Side-chain swaps in a minibinder against a TIGR02757 family protein

The target is a TIGR02757 family protein from Bacteroidota, possibly a single domain of it.

Target sequence: MKDIKAYLDEKVAQYNRPNFIKDDPISLPHSLSKAADREIIGFWVAVLAWGRRASIIKSGKRLLELMDYAPHDFIVNHEEADRKAFLDFKHRTFQPTDALYFLHWLQQYYQKEDSLEQAFARHLGPEDEHVGPALLGFEQDFFALEEAPQRTRKHIATPARKSACKRLNMFLRWMVRRDEAGVDFGLWRQISPAQLLLPLDVHVGRQARTLGLLKRTKDDWAACLELGQAARTLSAEDPAKYDFALFGMGVEGELL

Starting minibinder: GNIVKISQEEFVEEIYDIYEMDIDEVRKLVKAFVEQEGLDLNGDTEVDLDELVERFDKFYNAVQ

The predicted pose of the binder on its target:
């Protein structure tokens, strides 16, 4: 019986709505209008997106405050002395050393490129089945600078360490997916929504297994690929929309 | 902080969620951390979870 697609499409419509934004980390980039501002705060907040959503949002608001609510202008134009305010920025295991490297890398990057899209898209071609190569290449580029601290590497997941790359996949969904719902931004055009993978964590994994979309018991890179393939079978053009269904059902307590 | 009662496996799950790495590797690291620090995470002893995660992070950075 093919009820699963109809059921999940209904759940997508239920959860992919503007009221989702208020209590989600995506609210931080939604508070800004310039594309590069949305990229910077979106990327940084996505990297911090573990634990309680309220704590993540609080830290994201602090980042915006520190960057004068103009992340791109701050990143490109700040001087060494302007980094001192970040010496007090902490989000659990994300420490001032990590924040200073993020500032440094983003400044180096945006002085050469207009959009963070190139940091991912340069590693990806239209014939690639999914964003795996982009995730691999991004991590390599992010840590290619001589100043890269070893401790900071844990904050940028990679398929090379068998990670499902949940937080970066969430960020890619935000930047790439477009529809009429007004939640995802659709800012990036060089990566196709068809190439997106789903953000896989314990909760999404539980829902996916209950629904028969995932057999692997570990929530690792291989499971992310398996779930991505199941989602592409349901919707070849927009598989990552099913994150709204799987995540939404888990949050609402709608287990099958 | 965040005072909780936590078992070793519950702490493994916390670290797994934060670090986005192979859970079997997290188990190995948490075991080594607990042994090095002389900790007994049996589920009855109260710990400051934020402090414990921070101590684990120092251990993790040192063994990389």
């Amino acid at each position: 019986m093919k009820d699963i697609k109809a059921y999940l499409d209904e759940k997508v419509a239920q959860y992919n709505r503007p009221n989702f934004i208020k209590d989600d980390p995506i609210s931080l980039p939604h508070s800004l209008s310039k594309a590069a501002d949305r990229e910077i705060i979106g990327f940084w907040v996505a990297v911090l997106a573990w634990g309680r959503r309220a704590s993540i949002i609080k830290s994201g608001k602090r980042l915006l405050e520190l960057m004068d609510y103009a992340p791109h202008d701050f990143i490109v134009n700040h001087e060494e002395a302007d980094r001192k305010a970040f010496l007090d920025f902490k989000h659990r295991t994300f420490q001032p050393t990590d924040a200073l490297y993020f500032l440094h890398w983003l400044q180096q990057y945006y002085q050469k490129e207009d959009s963070l899209e190139q940091a991912f898209a340069r590693h990806l071609g239209p014939e690639d089945e999914h964003v795996g190569p982009a995730l691999l290449g991004f991590e390599q580029d992010f840590f290619a600078l001589e100043e890269a601290p070893q401790r900071t590497r844990k904050h940028i997941a990679t398929p090379a360490r068998k990670s499902a790359c949940k937080r970066l996949n969430m960020f890619l969904r935000w930047m790439v997916r477009r529809d009429e719902a007004g939640v995802d931004f659709g800012l990036w055009r060089q990566i196709s929504p068809a190439q997106l993978l789903l953000p896989l964590d314990v909760h999404v994994g539980r829902q996916a297994r209950t629904l028969g979309l995932l057999k692997r018991t570990k929530d690792d890179w291989a499971a992310c690929l398996e779930l991505g393939q199941a989602a592409r079978t349901l919707s070849a053009e927009d598989p990552a929309k099913y994150d709204f269904a799987l995540f939404g059902m888990g949050v609402e307590g709608e287990l099958l | 902080g965040n005072i909780v009662k936590i078992s070793q496996e519950e702490f493994v799950e916390e670290i797994y969620d934060i670090y986005e790495m192979d859970i079997d590797e997290v188990r190995k690291l948490v075991k080594a951390f607990v042994e090095q620090e002389g900790l007994d995470l049996n589920g009855d002893t109260e710990v400051d979870l934020d402090e414990l995660v921070e101590r684990f992070d120092k251990f993790y950075n040192a063994v990389q």

All structures here were modeled, and every effect on binding is a prediction from those models, not a measurement.

The first variant was E20D. Glu20, in the loop after the binder's first helix, lay against the target's Ala157, Lys166 and Arg167. It formed a salt bridge with Arg167 and hydrogen bonds involving the backbone with Ser163 and Lys166. Predicted binding was greatly reduced, and the variant could not be placed reliably on the target. Aspartate keeps the charge but is one carbon shorter, so this site probably depends on reach as well as charge.

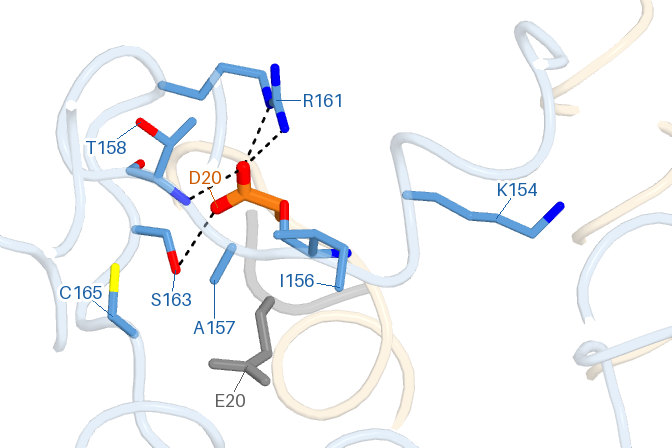
E20D near the target's Ala157, Ser163 and Cys165, with the old side chain in gray, the new one in orange and target residues in blue. Each close-up shows one of several predicted models, with close polar atoms joined by dashes; the text goes by what most predictions agree on, which may be fewer bonds.

E20R replaced the same glutamate, the partner of the target's Arg167, with a long, positive side chain. The calculation strongly disfavored it and gave no trustworthy complex. Length without the negative charge was apparently no substitute, and arginine would likely be repelled by Lys166 and Arg167. The starting sequence remained the working design.

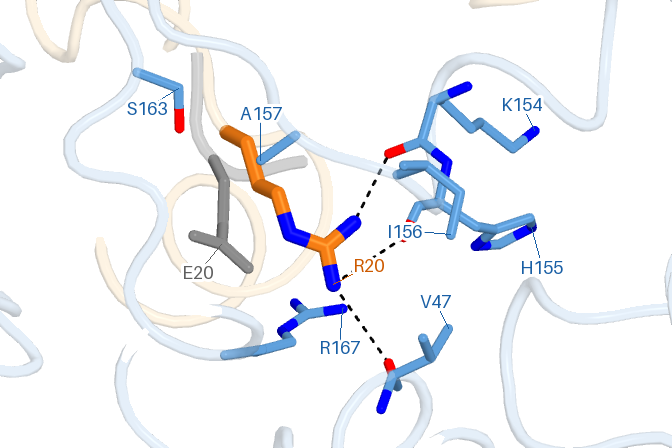
E20R with the target's Ala157, Ser163 and Arg167.

Y16Q/E54M altered two helices at once. Tyr16, in the binder's first helix, hydrogen-bonded to the backbone of the target's Asp219, while Glu54, in the third, only grazed the target's Gln95. This variant was a better predicted binder and became the working design. Gln16 kept little contact with Asp219, but Met54 settled against the target's Arg92, Thr93 and Gln95. A flexible, nonpolar methionine can cover the carbon-rich parts of such polar side chains. That may explain the gain, although neither swap was tested alone.

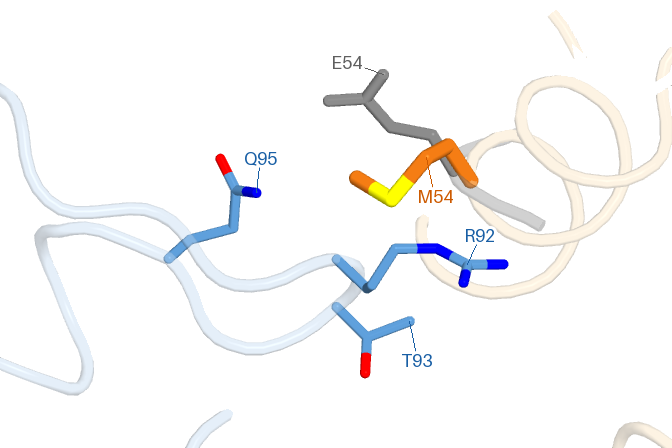
E54M with the target's Arg92, Thr93 and Gln95.

E20K/Y60K introduced lysines in place of Glu20, still paired with the target's Arg167, and Tyr60, which rested on the target's Lys154 from the third helix. The pair was predicted to be severely damaging, and no dependable binding mode emerged. Both swaps put positive charge beside positive target residues. The trouble at position 20 would fit the earlier variants, but the share due to each lysine is unknown.

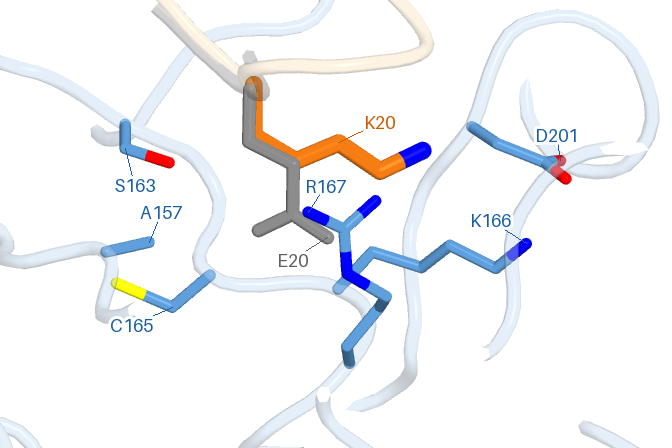
E20K, overlaid on the earlier design's pose, with the target's Ser163, Lys166 and Arg167.

In Q16N/D57Y, one swap shortened Gln16, which was only just in contact with the target's Asp219. The other removed Asp57, a third-helix residue that touched the target's Thr93 and formed salt bridges with Arg151 and Lys154. Predicted binding fell sharply. Asn16 had no consistent partner, and Tyr57 merely brushed the target's Gln150, Arg153 and Lys154. The binder moved, picking up contacts through its first helix but losing the salt bridges from its Asp22 and Asp24 to the target's Lys218. Trading a well-paired carboxylate for a bulky neutral ring is a plausible cause, though Asn16 may have contributed.

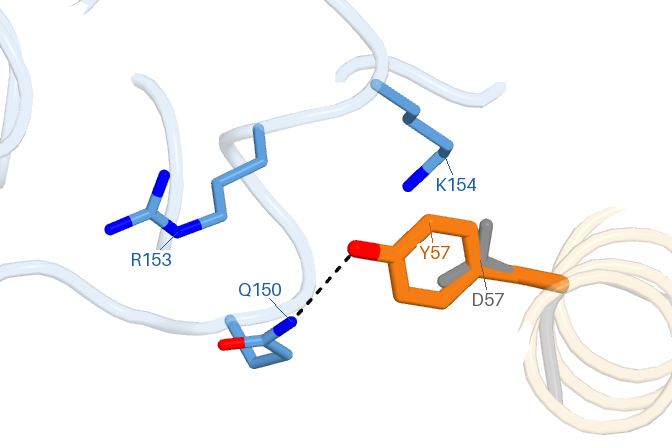
D57Y with the target's Gln150, Arg153 and Lys154, the old binder overlaid on the new pose.

Y19D changed a tyrosine at the end of the binder's first helix that leaned against the target's Lys154. The result was a much poorer predicted binder. Yet Asp19 kept that contact, formed a salt bridge with Lys154 and hydrogen-bonded to the target's Thr93, so its own contacts do not explain the outcome. Elsewhere, the binder's Glu20 gained a hydrogen bond to Ser163 but lost its packing against Lys166 and Arg167, and Met54 left Gln95. The ring may have helped seat the neighboring loop.

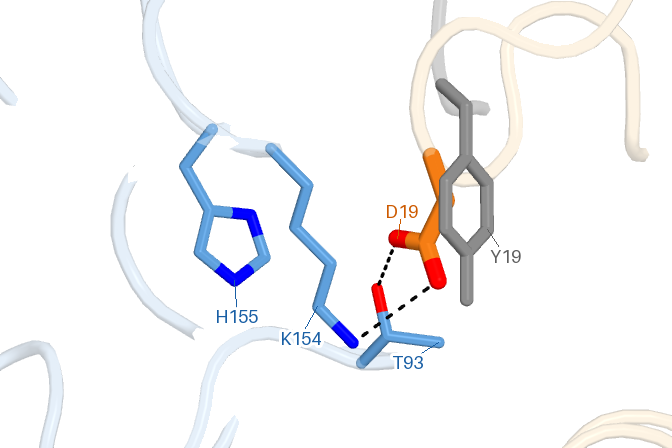
Y19D with the target's Thr93, Lys154 and His155.

N61D put a charge on the third helix, where Asn61 lay against the target's Arg151 and hydrogen-bonded to Lys154. Predicted binding improved, and the swap joined the working design. Asp61 formed salt bridges with both residues, and the binder's Ile23 came into contact with the target's Lys218. Aspartate has nearly the shape of asparagine, so it probably added electrostatic attraction without disturbing the existing fit.

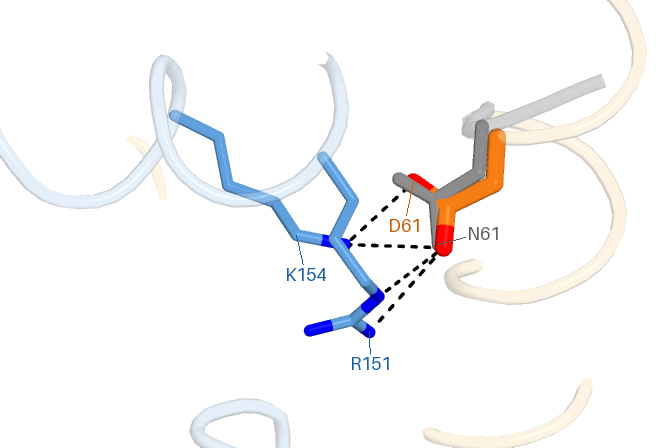
N61D with the target's Arg151 and Lys154.

D22F placed an aromatic ring in the binder's loop, where Asp22 had a salt bridge to the target's Lys218. It was predicted to diminish binding greatly, and the model found no convincing placement for the binder. Phenylalanine cannot form that ion pair, and it may also disturb the loop that presents Glu20.

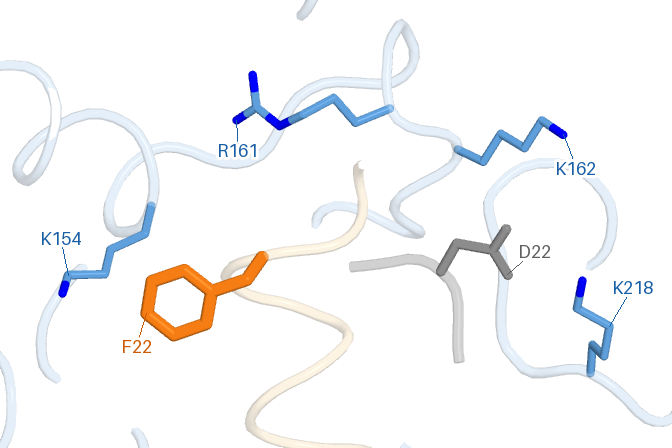
D22F, overlaid on the earlier design's pose, with the target's Arg161, Lys162 and Lys218.

I18E swapped a hydrophobic residue of the first helix for an acidic one. Ile18 sat against the target's Trp50, and its backbone hydrogen-bonded to Arg167. The calculation favored this variant, which became the working design. Glu18 preserved both interactions and added a salt bridge to the target's Arg92, a hydrogen bond to Trp50, and both packing and hydrogen bonding with Thr93. The binder's Tyr19 also reached Thr93, while its Asp50 and Val53 closed against Arg92. Glutamate likely suited the site because its carbon stem could still pack while its tip met polar groups that isoleucine could not satisfy.

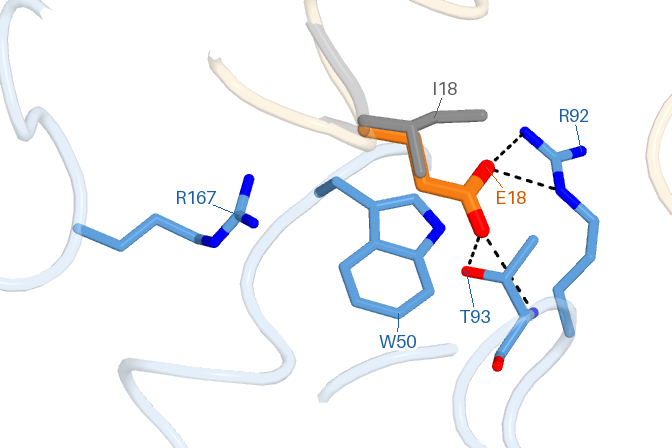
I18E with the target's Trp50, Arg92, Thr93 and Arg167.

Y60E tested an acid in place of the binder's Tyr60, whose ring lay along the target's Lys154. Predicted binding was drastically reduced, leaving no reliable complex to inspect. Opposite charge was not enough to replace the ring. As with Tyr19, a broad surface against the lysine's carbon chain may matter more, particularly since the binder's Asp57 and Asp61 already paired with its charge.

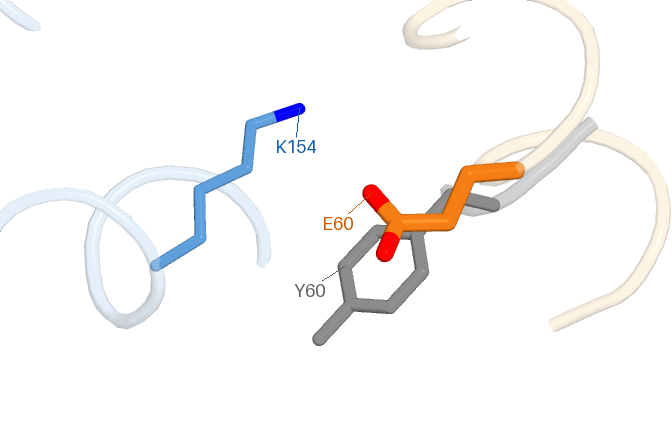
Y60E with the target's Lys154.

E20P/D22I changed two acids in the binder's loop. Glu20 by then touched the target's Cys165 as well as Ala157, Ser163, Lys166 and Arg167, and Asp22 was paired with Lys218. The calculation heavily disfavored the combination. The binder repositioned, with Pro20 against the target's Ser163 and Asp220, and Ile22 without a lasting contact. Its Asp17 lost a backbone hydrogen bond to Arg167, and Glu18 lost some of its hold on Thr93. Both swaps removed salt bridges, and proline also restricts the backbone, so either could have been responsible.

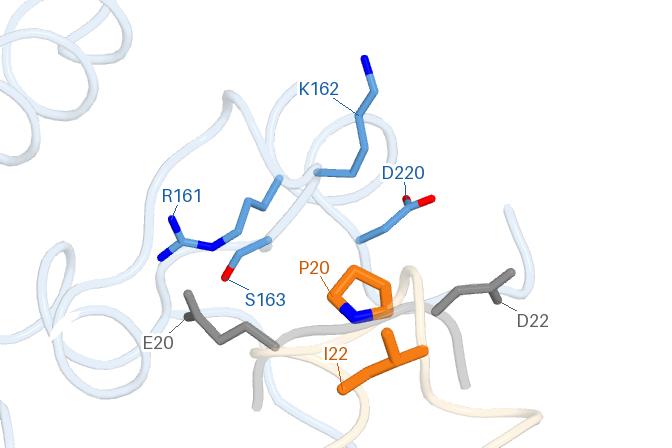
E20P/D22I with the target's Arg161, Lys162, Ser163 and Asp220, the old binder overlaid on the new pose.

D57K reversed the charge of the binder's Asp57, which touched the target's Thr93 and bridged Arg151 and Lys154. This made a far poorer predicted binder, whose position on the target was uncertain. Lysine would turn attraction into repulsion. Together with the earlier tyrosine variant, this suggested that the position needed its negative charge.

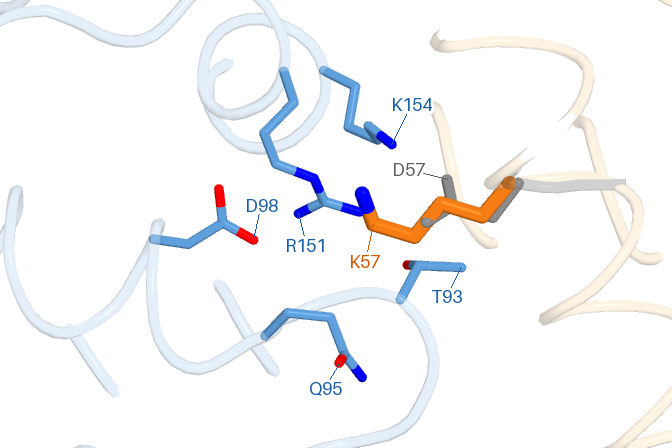
D57K, overlaid on the earlier design's pose, with the target's Thr93, Arg151 and Lys154.

D50M concerned Asp50 of the binder's third helix, which lay against the target's Arg92 and formed a salt bridge with it. The swap was predicted to be damaging, though less so than D57K. Met50 still touched Arg92 and Glu18 gained packing there, but the salt bridge was gone, and Val53 and Met54 lost contact with the arginine. The aspartate may have held Arg92 where these neighbors could reach it.

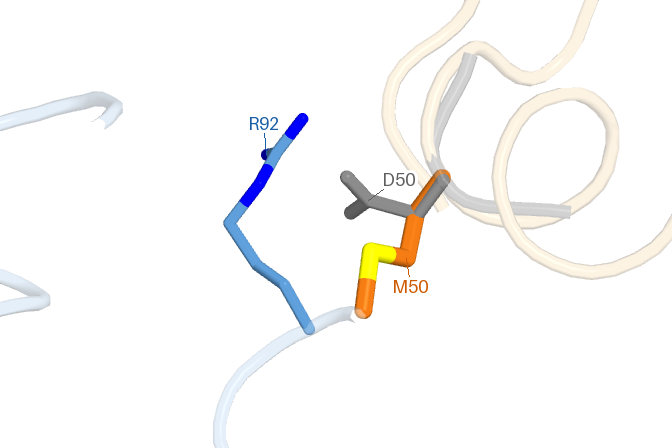
D50M with the target's Arg92.

M54I/Q64L combined a swap at Met54, which covered the target's Arg92, Thr93 and Gln95, with one at the binder's terminal Gln64, which skimmed the target's Gln150. Predicted binding was essentially unchanged, and the working design stayed as it was. Ile54 made only faint contact with Arg92, whereas Leu64 rested against Gln150. A loss and a gain may have canceled, or neither position may have mattered much.

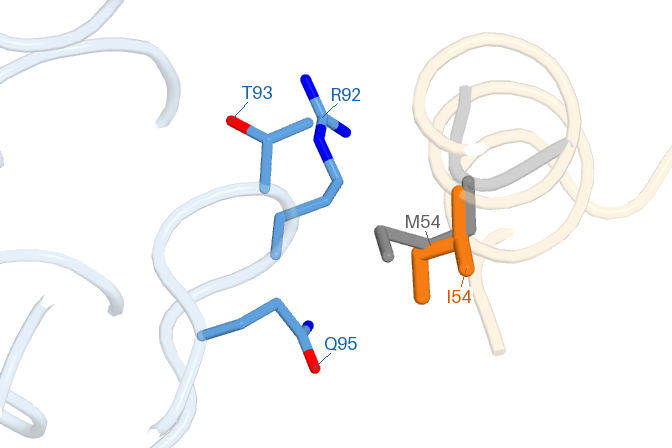
M54I with the target's Arg92, Thr93 and Gln95.

E14Q neutralized Glu14, a first-helix residue that formed a salt bridge with the target's Arg92. Predicted binding was reduced. Gln14 hardly reached the arginine, and the binder's Asp50 no longer packed against it. Because glutamine is almost the same size as glutamate, the missing charge was the likely cause.

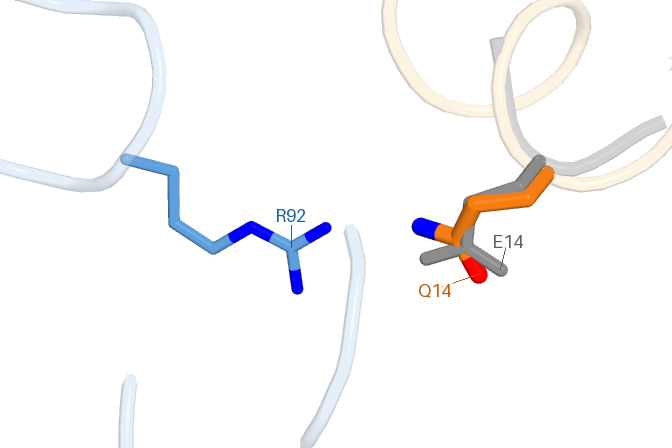
E14Q with the target's Arg92.

D17K/Q64F replaced Asp17, whose backbone in the first helix hydrogen-bonded to the target's Arg167, and Gln64, at the fringe of the target's Gln150. The calculation disfavored the pair. Lys17 made only glancing contact with the target's Trp50 and Arg167, and Phe64 did no more at Gln150. The binder's Glu14 lost its salt bridge to Arg92, and Asp50 and Val53 lost their packing there. Added positive charge near this basic surface may have unsettled the helix, but the two swaps could not be separated.

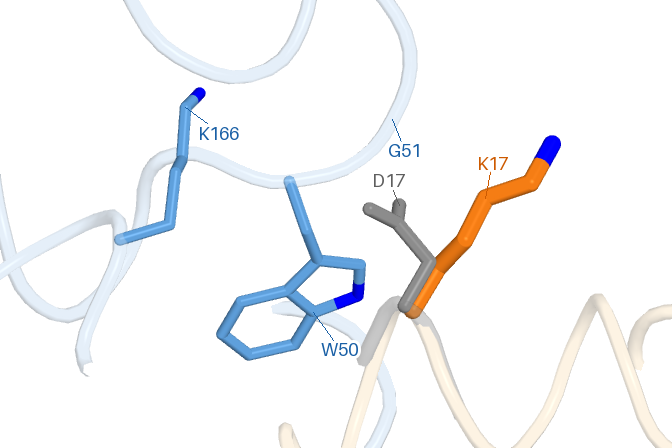
D17K with the target's Trp50, Gly51 and Lys166.

D17Y changed Asp17, with its backbone bond to the target's Arg167, on its own. It was predicted to diminish binding. Tyr17 lay against the target's Trp50 and hydrogen-bonded to the backbone of Gly51, but the Arg167 bond disappeared. The binder's Asp50 and Val53 again lost packing with Arg92, and Met54 left Gln95. A backbone bond needs no particular side chain, so the larger residues at position 17 probably acted indirectly, by nudging the binder out of its fit.

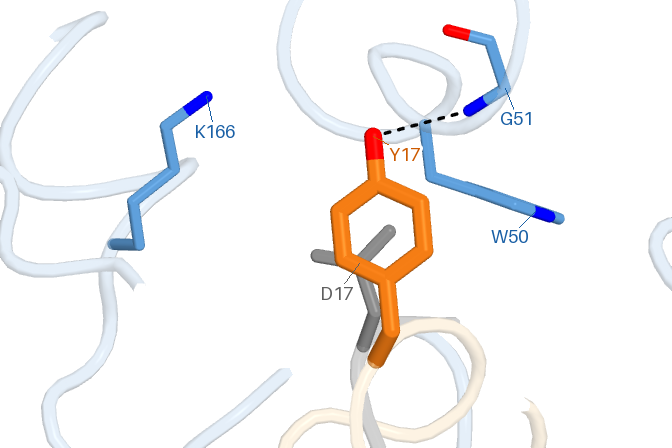
D17Y with the target's Trp50, Gly51 and Lys166.

Q64E put an acid at the binder's terminus, where Gln64 had only marginal contact with the target's Gln150. The swap was predicted to be tolerated, with no clear gain, and was not carried forward. Glu64 remained just as peripheral, presumably because it found no positive partner.

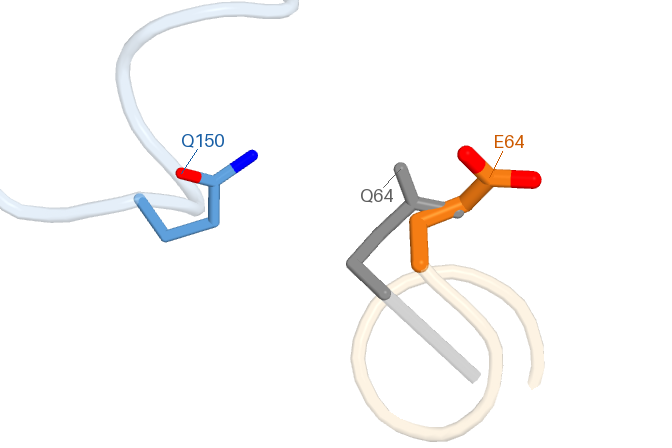
Q64E with the target's Gln150.

The best design overall carried Y16Q/I18E/E54M/N61D. It was a much better predicted binder than the starting sequence, and its interface was modeled with confidence.

Final minibinder: GNIVKISQEEFVEEIQDEYEMDIDEVRKLVKAFVEQEGLDLNGDTEVDLDELVMRFDKFYDAVQ

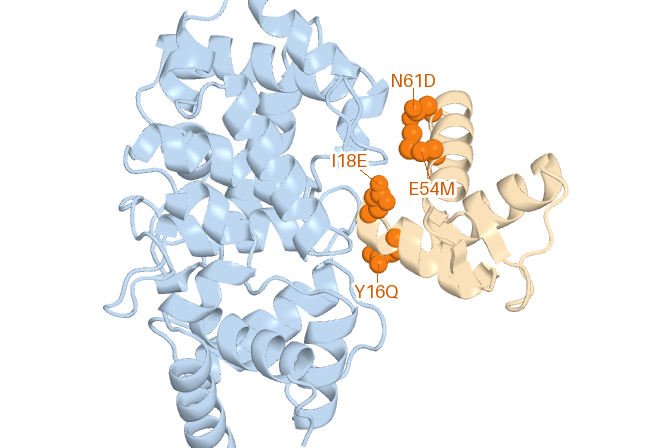
The whole final complex, with the target in pale blue, the binder in pale orange and the side chains that differ from the start as orange spheres.

Against this target, the predictions favored acidic side chains placed to meet particular arginines and lysines. Binder position 20 needed glutamate at the target's Ser163 to Arg167 segment, where even aspartate was strongly disfavored. Asp57 and Asp61 suited the target's Arg151 and Lys154, and Asp22 paired with Lys218, as did the untested Asp24. Glu14, Glu18 and Asp50 gathered around the target's Arg92, with Glu18 also engaging Trp50 and Thr93.

The predictions also favored keeping the binder's Tyr19 and Tyr60 against the target's Lys154, and a small aspartate at position 17. Methionine fitted position 54, though the evidence came only from paired swaps, while position 64 appeared permissive. The changes to avoid were positive charges facing these basic patches, neutral or bulky replacements for paired acids, and acids in place of those two tyrosines. New contacts alone did not ensure better predicted binding, and the favored variants added theirs while leaving the rest of the interface largely intact.